The target is a carbohydrate-binding protein from Granulicella.

Target sequence: MRKILLGPDSRKTNEAATDWIDLCEQTTAEISSEDHLHPLEDALRLGTEGGWRASTPGPQQIRLKFNSPQHIRRIRLEFTETQVSRSQEFALFVTTAREPRREILRQQWSFSPSGSTTELEDYKVDLPGVTVIDLELDPGRHDAGVFASLQALLIG

Starting nanobody, numbered sequentially along its chain: EVQLVESGGGTVQPGGSLRLSCEVSGTNFRILNMGWDRQAPGKQRELVATINDAGGTYYADSVKGRFAISRDKDKNTVYLEMNNLKPEDTAVYYCDVFVEDPSSGVYHWSWGQGTQVTVSS

A model of the two together, with the target as the first chain:
């Protein structure tokens, strides 16, 4: 069994200059579905593998409600699809103490096994007083056996 | 730094129409999303409509079918066409943008001072 000793600086050598928020500790999550082998926590923790995967086809929602308002300075999203040719669209929404829910980012990426299999989005932001982050995902195809995925969502 | 200037507010009778404009000016900025919020006296600010860089739109349920958002990318201007106005649409309307500061690469909200819309008989 591999163990990682969690300290504030234990992962700093690979993620320079960013103090990522511990989303598992600092939020309550509401999700539309999850594969029990790919739970949401596997996308929210630094250094975990596998990510999150939906357990139902079609569009998905992930809502992170912060225990207290946060000042967000960075948002990083990673998506991986190696098995099927499909797109995935995401939209990221922010709610603050002062402002209602608002879309801030929307991107669509096309994956293919012989081409692009990974999407990385990494944004510097200045978002004070954030109380909720919403992520909406559309896997592009709604066939049985095609599911939305999220390799990582890191917020700092 | 960007500046947002709203215009087009005013007083109309129920059933009337108004067109709001918001011109975004400044130097060296990039805009990811534009929108309109409103705040009535004694109420919380609410999102009315947004338009993203790809032209995708969102509307609050209370205004769907009556309001239309659009943008002119060449003029960095967002519009809100408001039709079949009702007394409950009375509010200060704020335009806002999610915009990159090109010197730092940091995205942030910016919004205007607001324009009053009043619907009364």

All structures and changes in binding described here are computer predictions, not laboratory measurements.

## Variant 1: Phe98 and His108

In the binder's CDR3, Phe98 rests against target Ile104 and Leu127, while His108 grazes target Asp126. Would leucine in place of Phe98 and threonine in place of His108 give a better binder?

Result: No, a far worse binder is predicted, and the starting design remains the incumbent. No reliable pose emerges. Leucine may fill the hydrophobic patch less well than a ring, but the two changes cannot be separated.

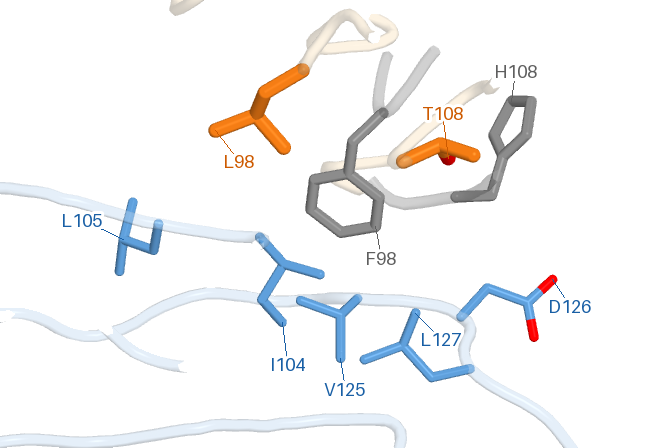
Leucine at 98 and threonine at 108 near target Ile104, Asp126 and Leu127, with old side chains gray, new ones orange and target residues blue. Only one of the repeated predictions is pictured each time, with dashes for its possible hydrogen bonds; the text goes by what most predictions agree on, which may be fewer bonds.

## Variant 2: Leu32 and Thr50

Binder Leu32 brushes target Ile104 and Leu105, and binder Thr50 just reaches target Arg102. Gain, loss or no change from tyrosine in place of Leu32 and aspartate in place of Thr50?

Result: A large predicted loss. The binder cannot be placed with confidence. Tyrosine may be too bulky, or the aspartate may sit too near binder Asp37 and Asp96, which already pair with that arginine.

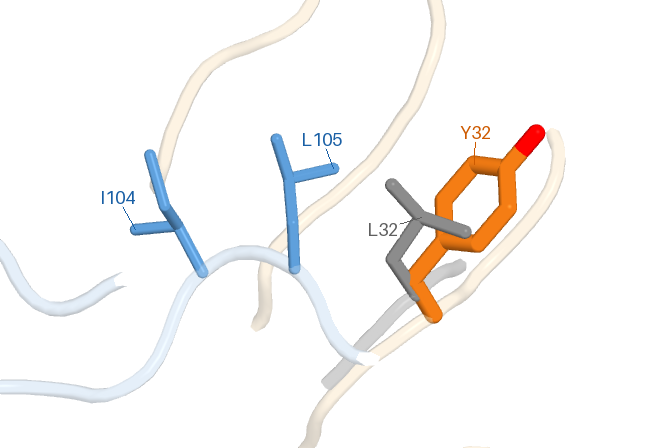
Tyrosine at 32, overlaid on the incumbent's pose beside target Ile104 and Leu105.

## Variant 3: Asn33, Gly35 and Ser104

Binder Asn33 hydrogen-bonds to the backbone of target Glu103, while binder Gly35 and Ser104 lightly touch target Arg102 and Lys124, respectively. With aspartate in place of Asn33, lysine in place of Gly35 and proline in place of Ser104, is binding stronger or weaker?

Result: Much weaker, by prediction, with no dependable pose. Any of the three could be responsible: lysine brings bulk and positive charge near an arginine, aspartate's side chain cannot donate a hydrogen bond, and proline constrains the loop.

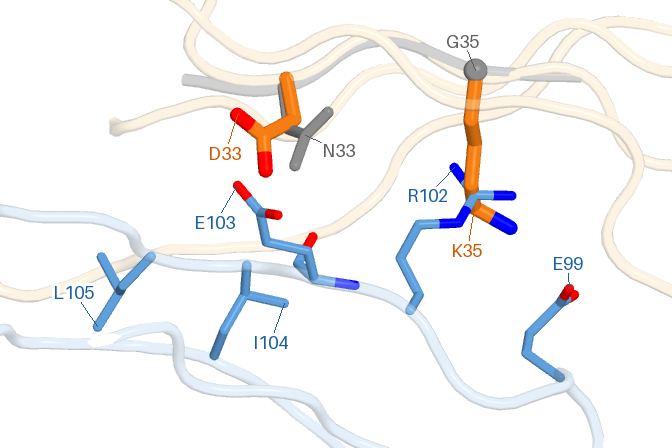
Aspartate at 33 and lysine at 35, overlaid on the incumbent's pose near target Arg102 and Glu103.

## Variant 4: Asp96, Ser104 and Tyr107

Binder Asp96 forms a salt bridge with target Arg102, and binder Ser104 skims target Lys124. Binder Tyr107 leans on target Tyr123 and pairs its backbone with those of target Lys124 and Asp126. Can you put serine in place of Asp96, tyrosine in place of Ser104 and valine in place of Tyr107 without losing binding?

Result: No, binding is expected to drop sharply. The pose is uncertain, though losing a salt bridge and an aromatic contact together is a plausible cause.

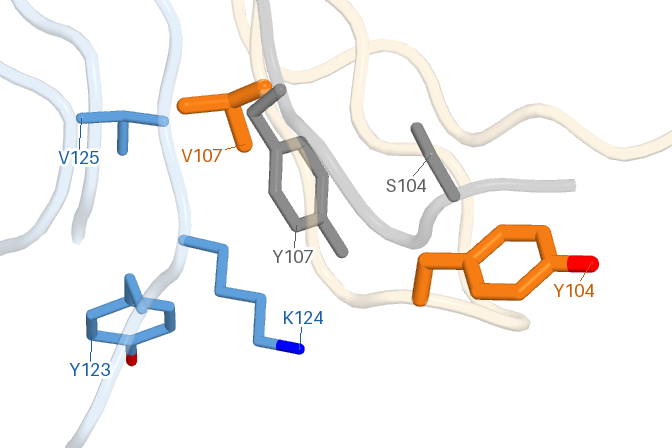
Valine at 107 and tyrosine at 104, with target Tyr123, Lys124 and Val125.

## Variant 5: Gly56

Gly56, in the binder's CDR2, makes no consistent contact with the target. Is arginine in place of Gly56 affinity-enhancing, affinity-reducing or neutral?

Result: Affinity-enhancing in the prediction, so this variant becomes the incumbent. The new arginine lies against target Arg106 despite their shared charge. Arginines can stack their flat ends, and the added contact may outweigh the repulsion.

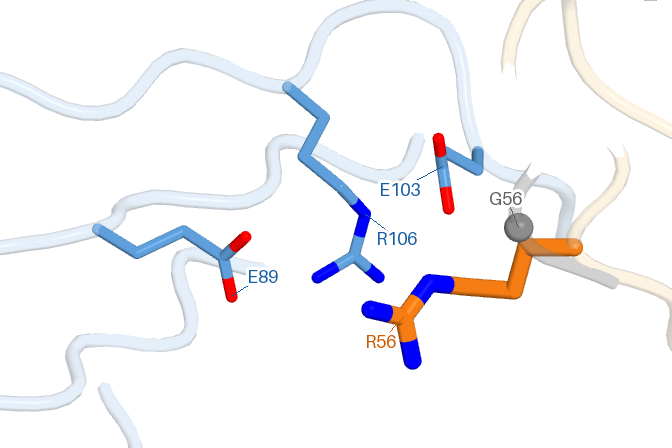
Arginine at 56, with target Glu89, Glu103 and Arg106.

## Variant 6: Tyr107

In the new incumbent, binder Tyr107 nestles against target Leu105, Tyr123 and Val125 and retains its backbone pairing. Would glycine in place of Tyr107 give a better binder?

Result: No, the computed binding is far worse, and no trustworthy pose appears. Glycine can still make backbone hydrogen bonds, but removing the ring and loosening the chain probably undermines the pairing.

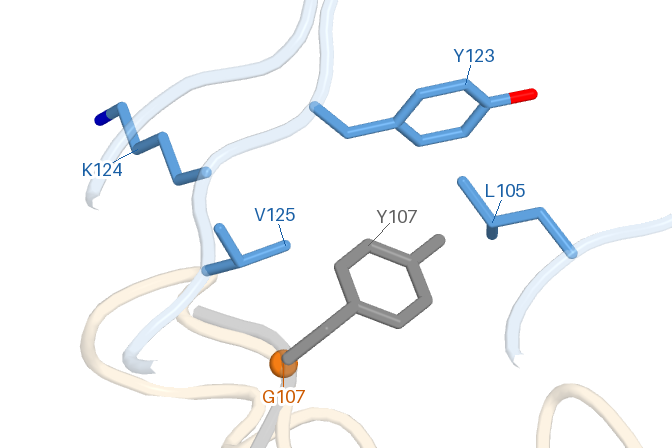
Glycine at 107, with target Leu105, Tyr123 and Val125.

## Variant 7: Phe98 and Val106

Binder Phe98 contacts target Ile104 and Leu127, and binder Val106 lies along target Lys124, Val125 and Asp126. Gain, loss or no change from isoleucine in place of Phe98 and lysine in place of Val106?

Result: A heavy predicted loss, with the binder's placement unresolved. Branched isoleucine may fit poorly where a flat ring sits, or the lysine may be repelled by target Lys124.

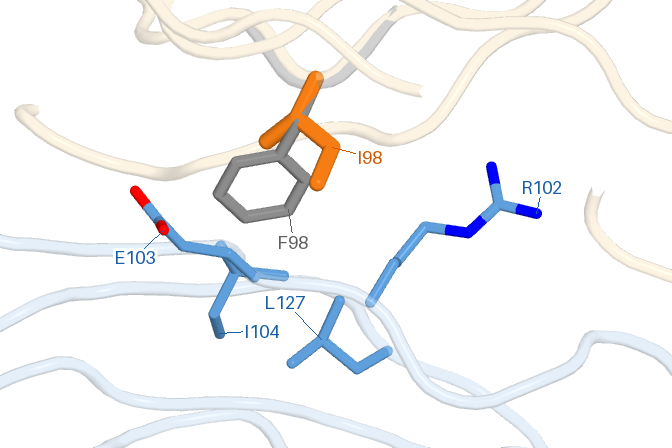
Isoleucine at 98, overlaid on the incumbent's pose near target Ile104 and Leu127.

## Variant 8: Trp109

Binder Trp109 presses against target Arg102 and Ile104. With glutamine in place of Trp109, is binding stronger or weaker?

Result: Neither; predicted binding is about equal, and the incumbent stays. Glutamine keeps the contact with target Ile104 as the pose shifts. Binder Leu32 gains contacts with target Leu105 and Tyr123, while binder Leu47 loses target Pro100. The rearrangement may compensate for the missing ring.

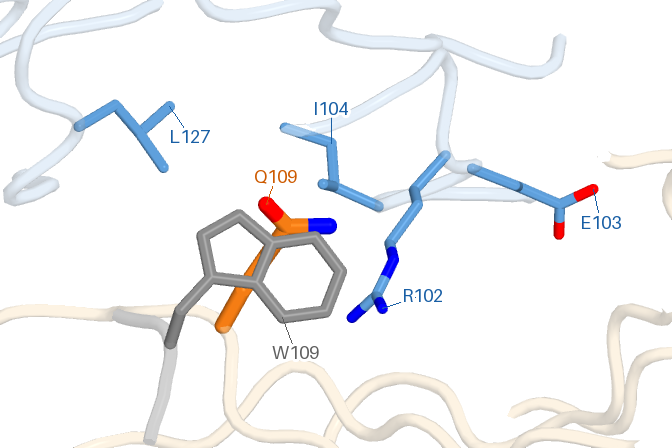
Glutamine at 109, with target Arg102, Ile104 and Leu127.

## Variant 9: Asp96

Binder Asp96 pairs its charge with target Arg102. Can you put glutamate in place of Asp96 without losing binding?

Result: No, modelled binding drops. The salt bridge survives, and new contacts even appear, including a bridge from binder Arg56 to target Glu89. The contacts therefore do not explain the loss, though the longer side chain may be cramped.

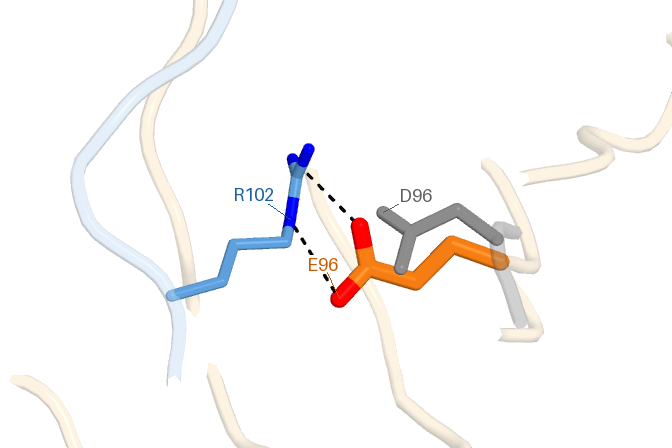
Glutamate at 96 beside target Arg102.

## Variant 10: Tyr107

Binder Tyr107 still sets its ring against target Leu105, Tyr123 and Val125. Is aspartate in place of Tyr107 affinity-enhancing, affinity-reducing or neutral?

Result: Strongly affinity-reducing, as modelled. The binder adopts a different pose, in which the aspartate forms salt bridges with target Arg2 and Arg76. A small charged group probably suits the original hydrophobic patch poorly, and the new bridges do not make up for it.

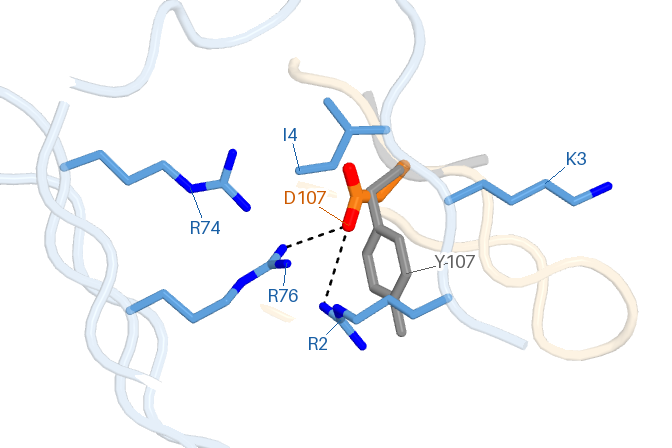
Aspartate at 107 near target Arg2 and Arg76, with the incumbent overlaid on the new pose.

## Variant 11: Asn33 and Ala54

Asn33, in the binder's CDR1, hydrogen-bonds to the backbone of target Glu103, whereas Ala54 in CDR2 has no lasting contact. Would valine in place of Asn33 and glycine in place of Ala54 give a better binder?

Result: Yes, a better binder is predicted, and both changes carry forward. Valine gives up the hydrogen bond and settles against target Ile104, suggesting that hydrophobic contact is worth more here. Glycine stays clear of the target but could contribute through loop shape.

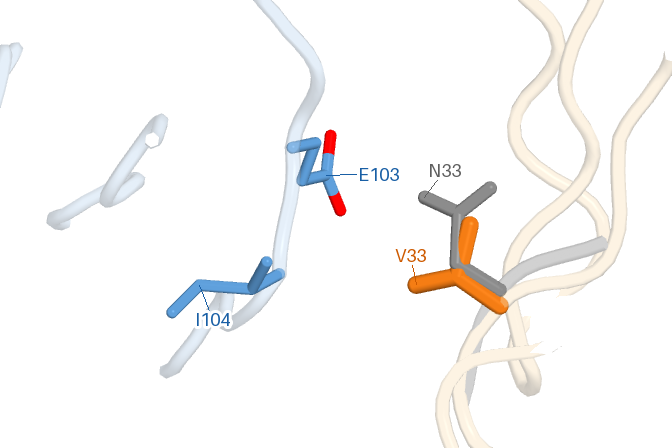
Valine at 33, with target Glu103 and Ile104.

## Variant 12: Tyr107

In this incumbent, binder Tyr107 touches target Tyr123 and bonds through its backbone to target Lys124 and Asp126. Gain, loss or no change from asparagine in place of Tyr107?

Result: A large computed loss, without a convincing pose. Asparagine is uncharged, so the trouble at this position seems to go beyond aspartate's charge to the loss of the ring itself.

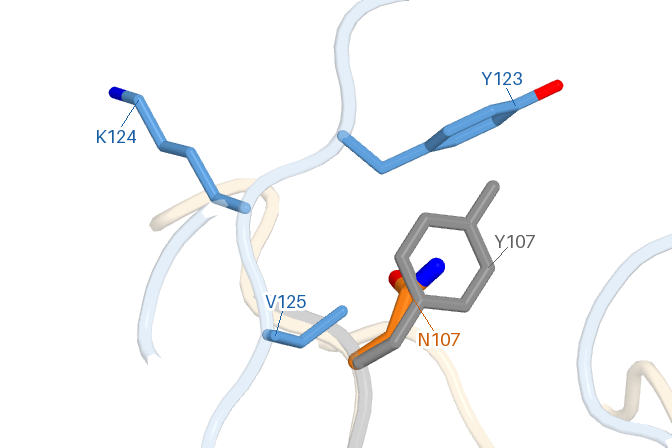
Asparagine at 107, with target Tyr123, Lys124 and Val125.

## Variant 13: Val106

Binder Val106 runs alongside target Lys124, Val125 and Asp126. With threonine in place of Val106, is binding stronger or weaker?

Result: Neither; the two are predicted to bind about equally, and valine stays. Threonine touches the same residues. Both side chains are small and branched, so shape may matter more here than polarity.

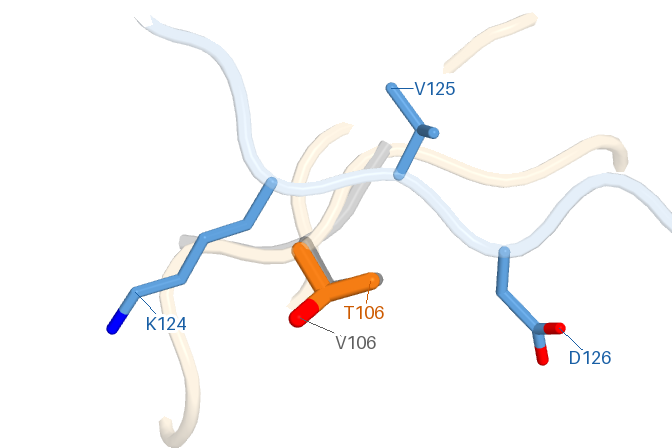
Threonine at 106, with target Lys124, Val125 and Asp126.

## Variant 14: His108

Binder His108 makes only glancing contact with target Asp126. Can you put tyrosine in place of His108 without losing binding?

Result: Yes, binding is expected to improve, and this variant becomes the incumbent. Tyrosine itself hardly touches the aspartate either. Its neighbors adjust: binder Tyr107 regains target Leu105, binder Trp109 reaches target Thr96, and binder Val106 loses target Asp126. The benefit may be indirect, arising from how CDR3 sits.

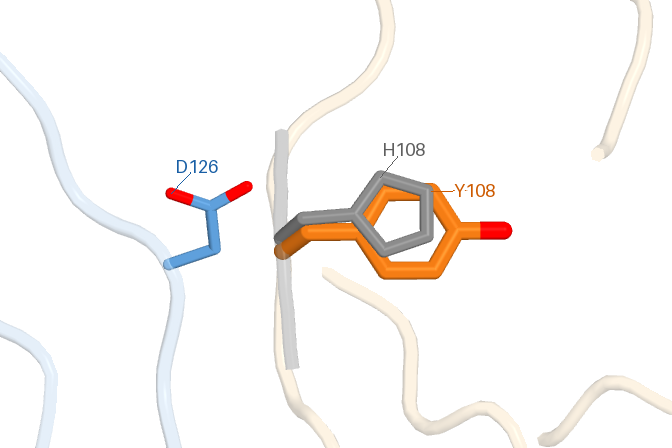
Tyrosine at 108 near target Asp126.

## Variant 15: Glu100, Pro102 and Trp109

Binder Glu100 and Pro102 have no regular target partners, while binder Trp109 now covers target Val94, Thr96, Glu99, Arg102 and Ile104. Consider leucine in place of both Glu100 and Pro102, with phenylalanine in place of Trp109. Is this affinity-enhancing, affinity-reducing or neutral?

Result: Affinity-enhancing, by prediction, and all three changes join the incumbent. Phenylalanine sits against target Arg102, Ile104 and Leu127, and binder Val106 recovers target Asp126. Neither leucine engages the target. The smaller ring may fit better, or the leucines may reshape the loop; this variant cannot tell us which.

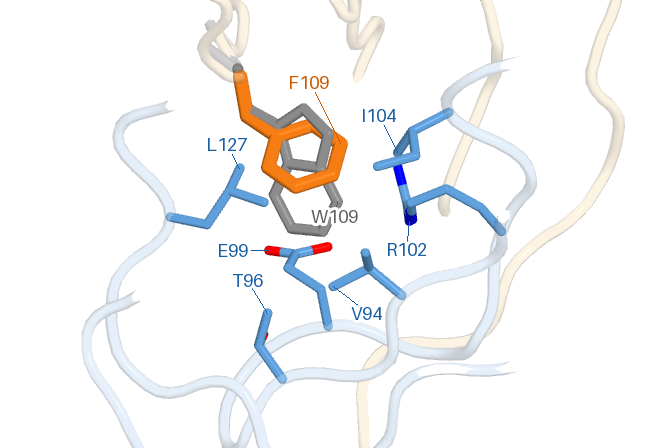
Phenylalanine at 109, with target residues including Arg102, Ile104 and Leu127.

## Variant 16: Arg56 and Tyr107

Binder Arg56 rests on target Arg106, and binder Tyr107 on target Leu105, Tyr123 and Val125. Would glutamine in place of Arg56 and arginine in place of Tyr107 give a better binder?

Result: No, a much worse one is predicted. Glutamine keeps its contact with target Arg106 and adds a hydrogen bond. The new arginine preserves the backbone pairing but misses target Val125. Binder Leu32 and Phe98 also lose target Leu105, and binder Val33 loses target Ile104. This looser hydrophobic packing is the likely cause. Earlier variants cast suspicion on position 107, although position 56 may contribute.

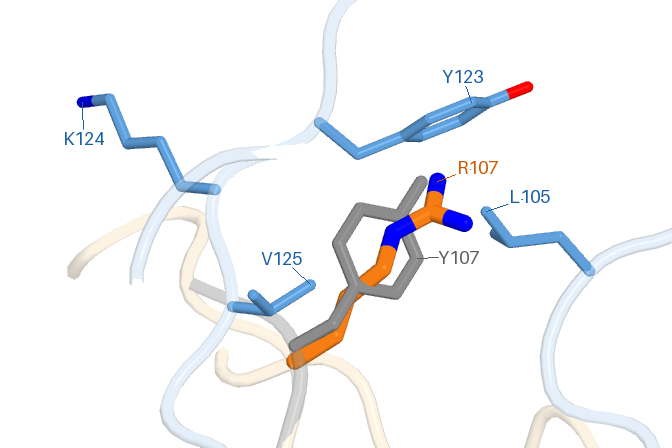
Arginine at 107, with target Leu105, Tyr123 and Val125.

## Variant 17: Leu32, Phe98 and Ser104

Binder Leu32 touches target Leu105, binder Phe98 covers target Ile104 and Leu105, and binder Ser104 makes a backbone hydrogen bond to target Lys124. Gain, loss or no change from glutamate in place of Leu32, leucine in place of Phe98 and threonine in place of Ser104?

Result: A steep predicted loss. Glutamate finds no stable partner, leucine retains only target Ile104, and threonine loses the hydrogen bond. Binder Val33 and Tyr107 also part from target Ile104 and Leu105, respectively. Uncovering this hydrophobic pair probably hurts, though no single change can be blamed.

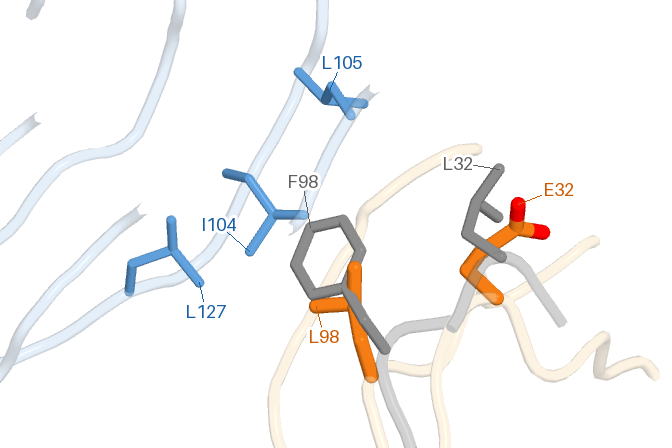
Leucine at 98 and glutamate at 32, with target Ile104, Leu105 and Leu127.

## What the predictions favor

The best design is variant 15, predicted to bind far better than the start, with a confidently modelled interface. Its new residues are Val33, Gly54, Arg56, Leu100, Leu102, Tyr108 and Phe109.

Final sequence: EVQLVESGGGTVQPGGSLRLSCEVSGTNFRILVMGWDRQAPGKQRELVATINDGGRTYYADSVKGRFAISRDKDKNTVYLEMNNLKPEDTAVYYCDVFVLDLSSGVYYFSWGQGTQVTVSS

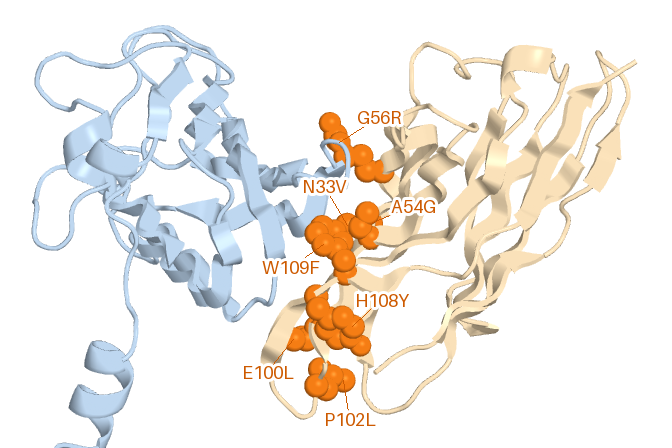
The final complex, with the target pale blue, the binder pale orange and side chains that differ from the start as orange spheres.

The predictions favor hydrophobic cover over target Ile104 and Leu105, supplied by binder Leu32, Val33, Phe98, Tyr107 and Phe109. Tyrosine at 107 is the clearest preference: it combines ring packing with backbone bonds to target Lys124 and Asp126, and every variant replacing it fares far worse. Phenylalanine at 98 also looks worth keeping, though it is never changed alone.

Around that patch, the models favor short acidic side chains facing target Arg102, as with binder Asp37 and Asp96, while binder Arg45 pairs with target Glu99. Of these, only position 96 is tested. On the binder, arginine at 56 and tyrosine at 108 each improve predicted binding, position 106 accepts valine or threonine, and position 109 tolerates glutamine as well as a ring.

The predictions argue against lengthening binder Asp96, replacing the ring at 107, or making changes that uncover target Ile104 and Leu105, even when a new hydrogen bond or salt bridge comes in exchange.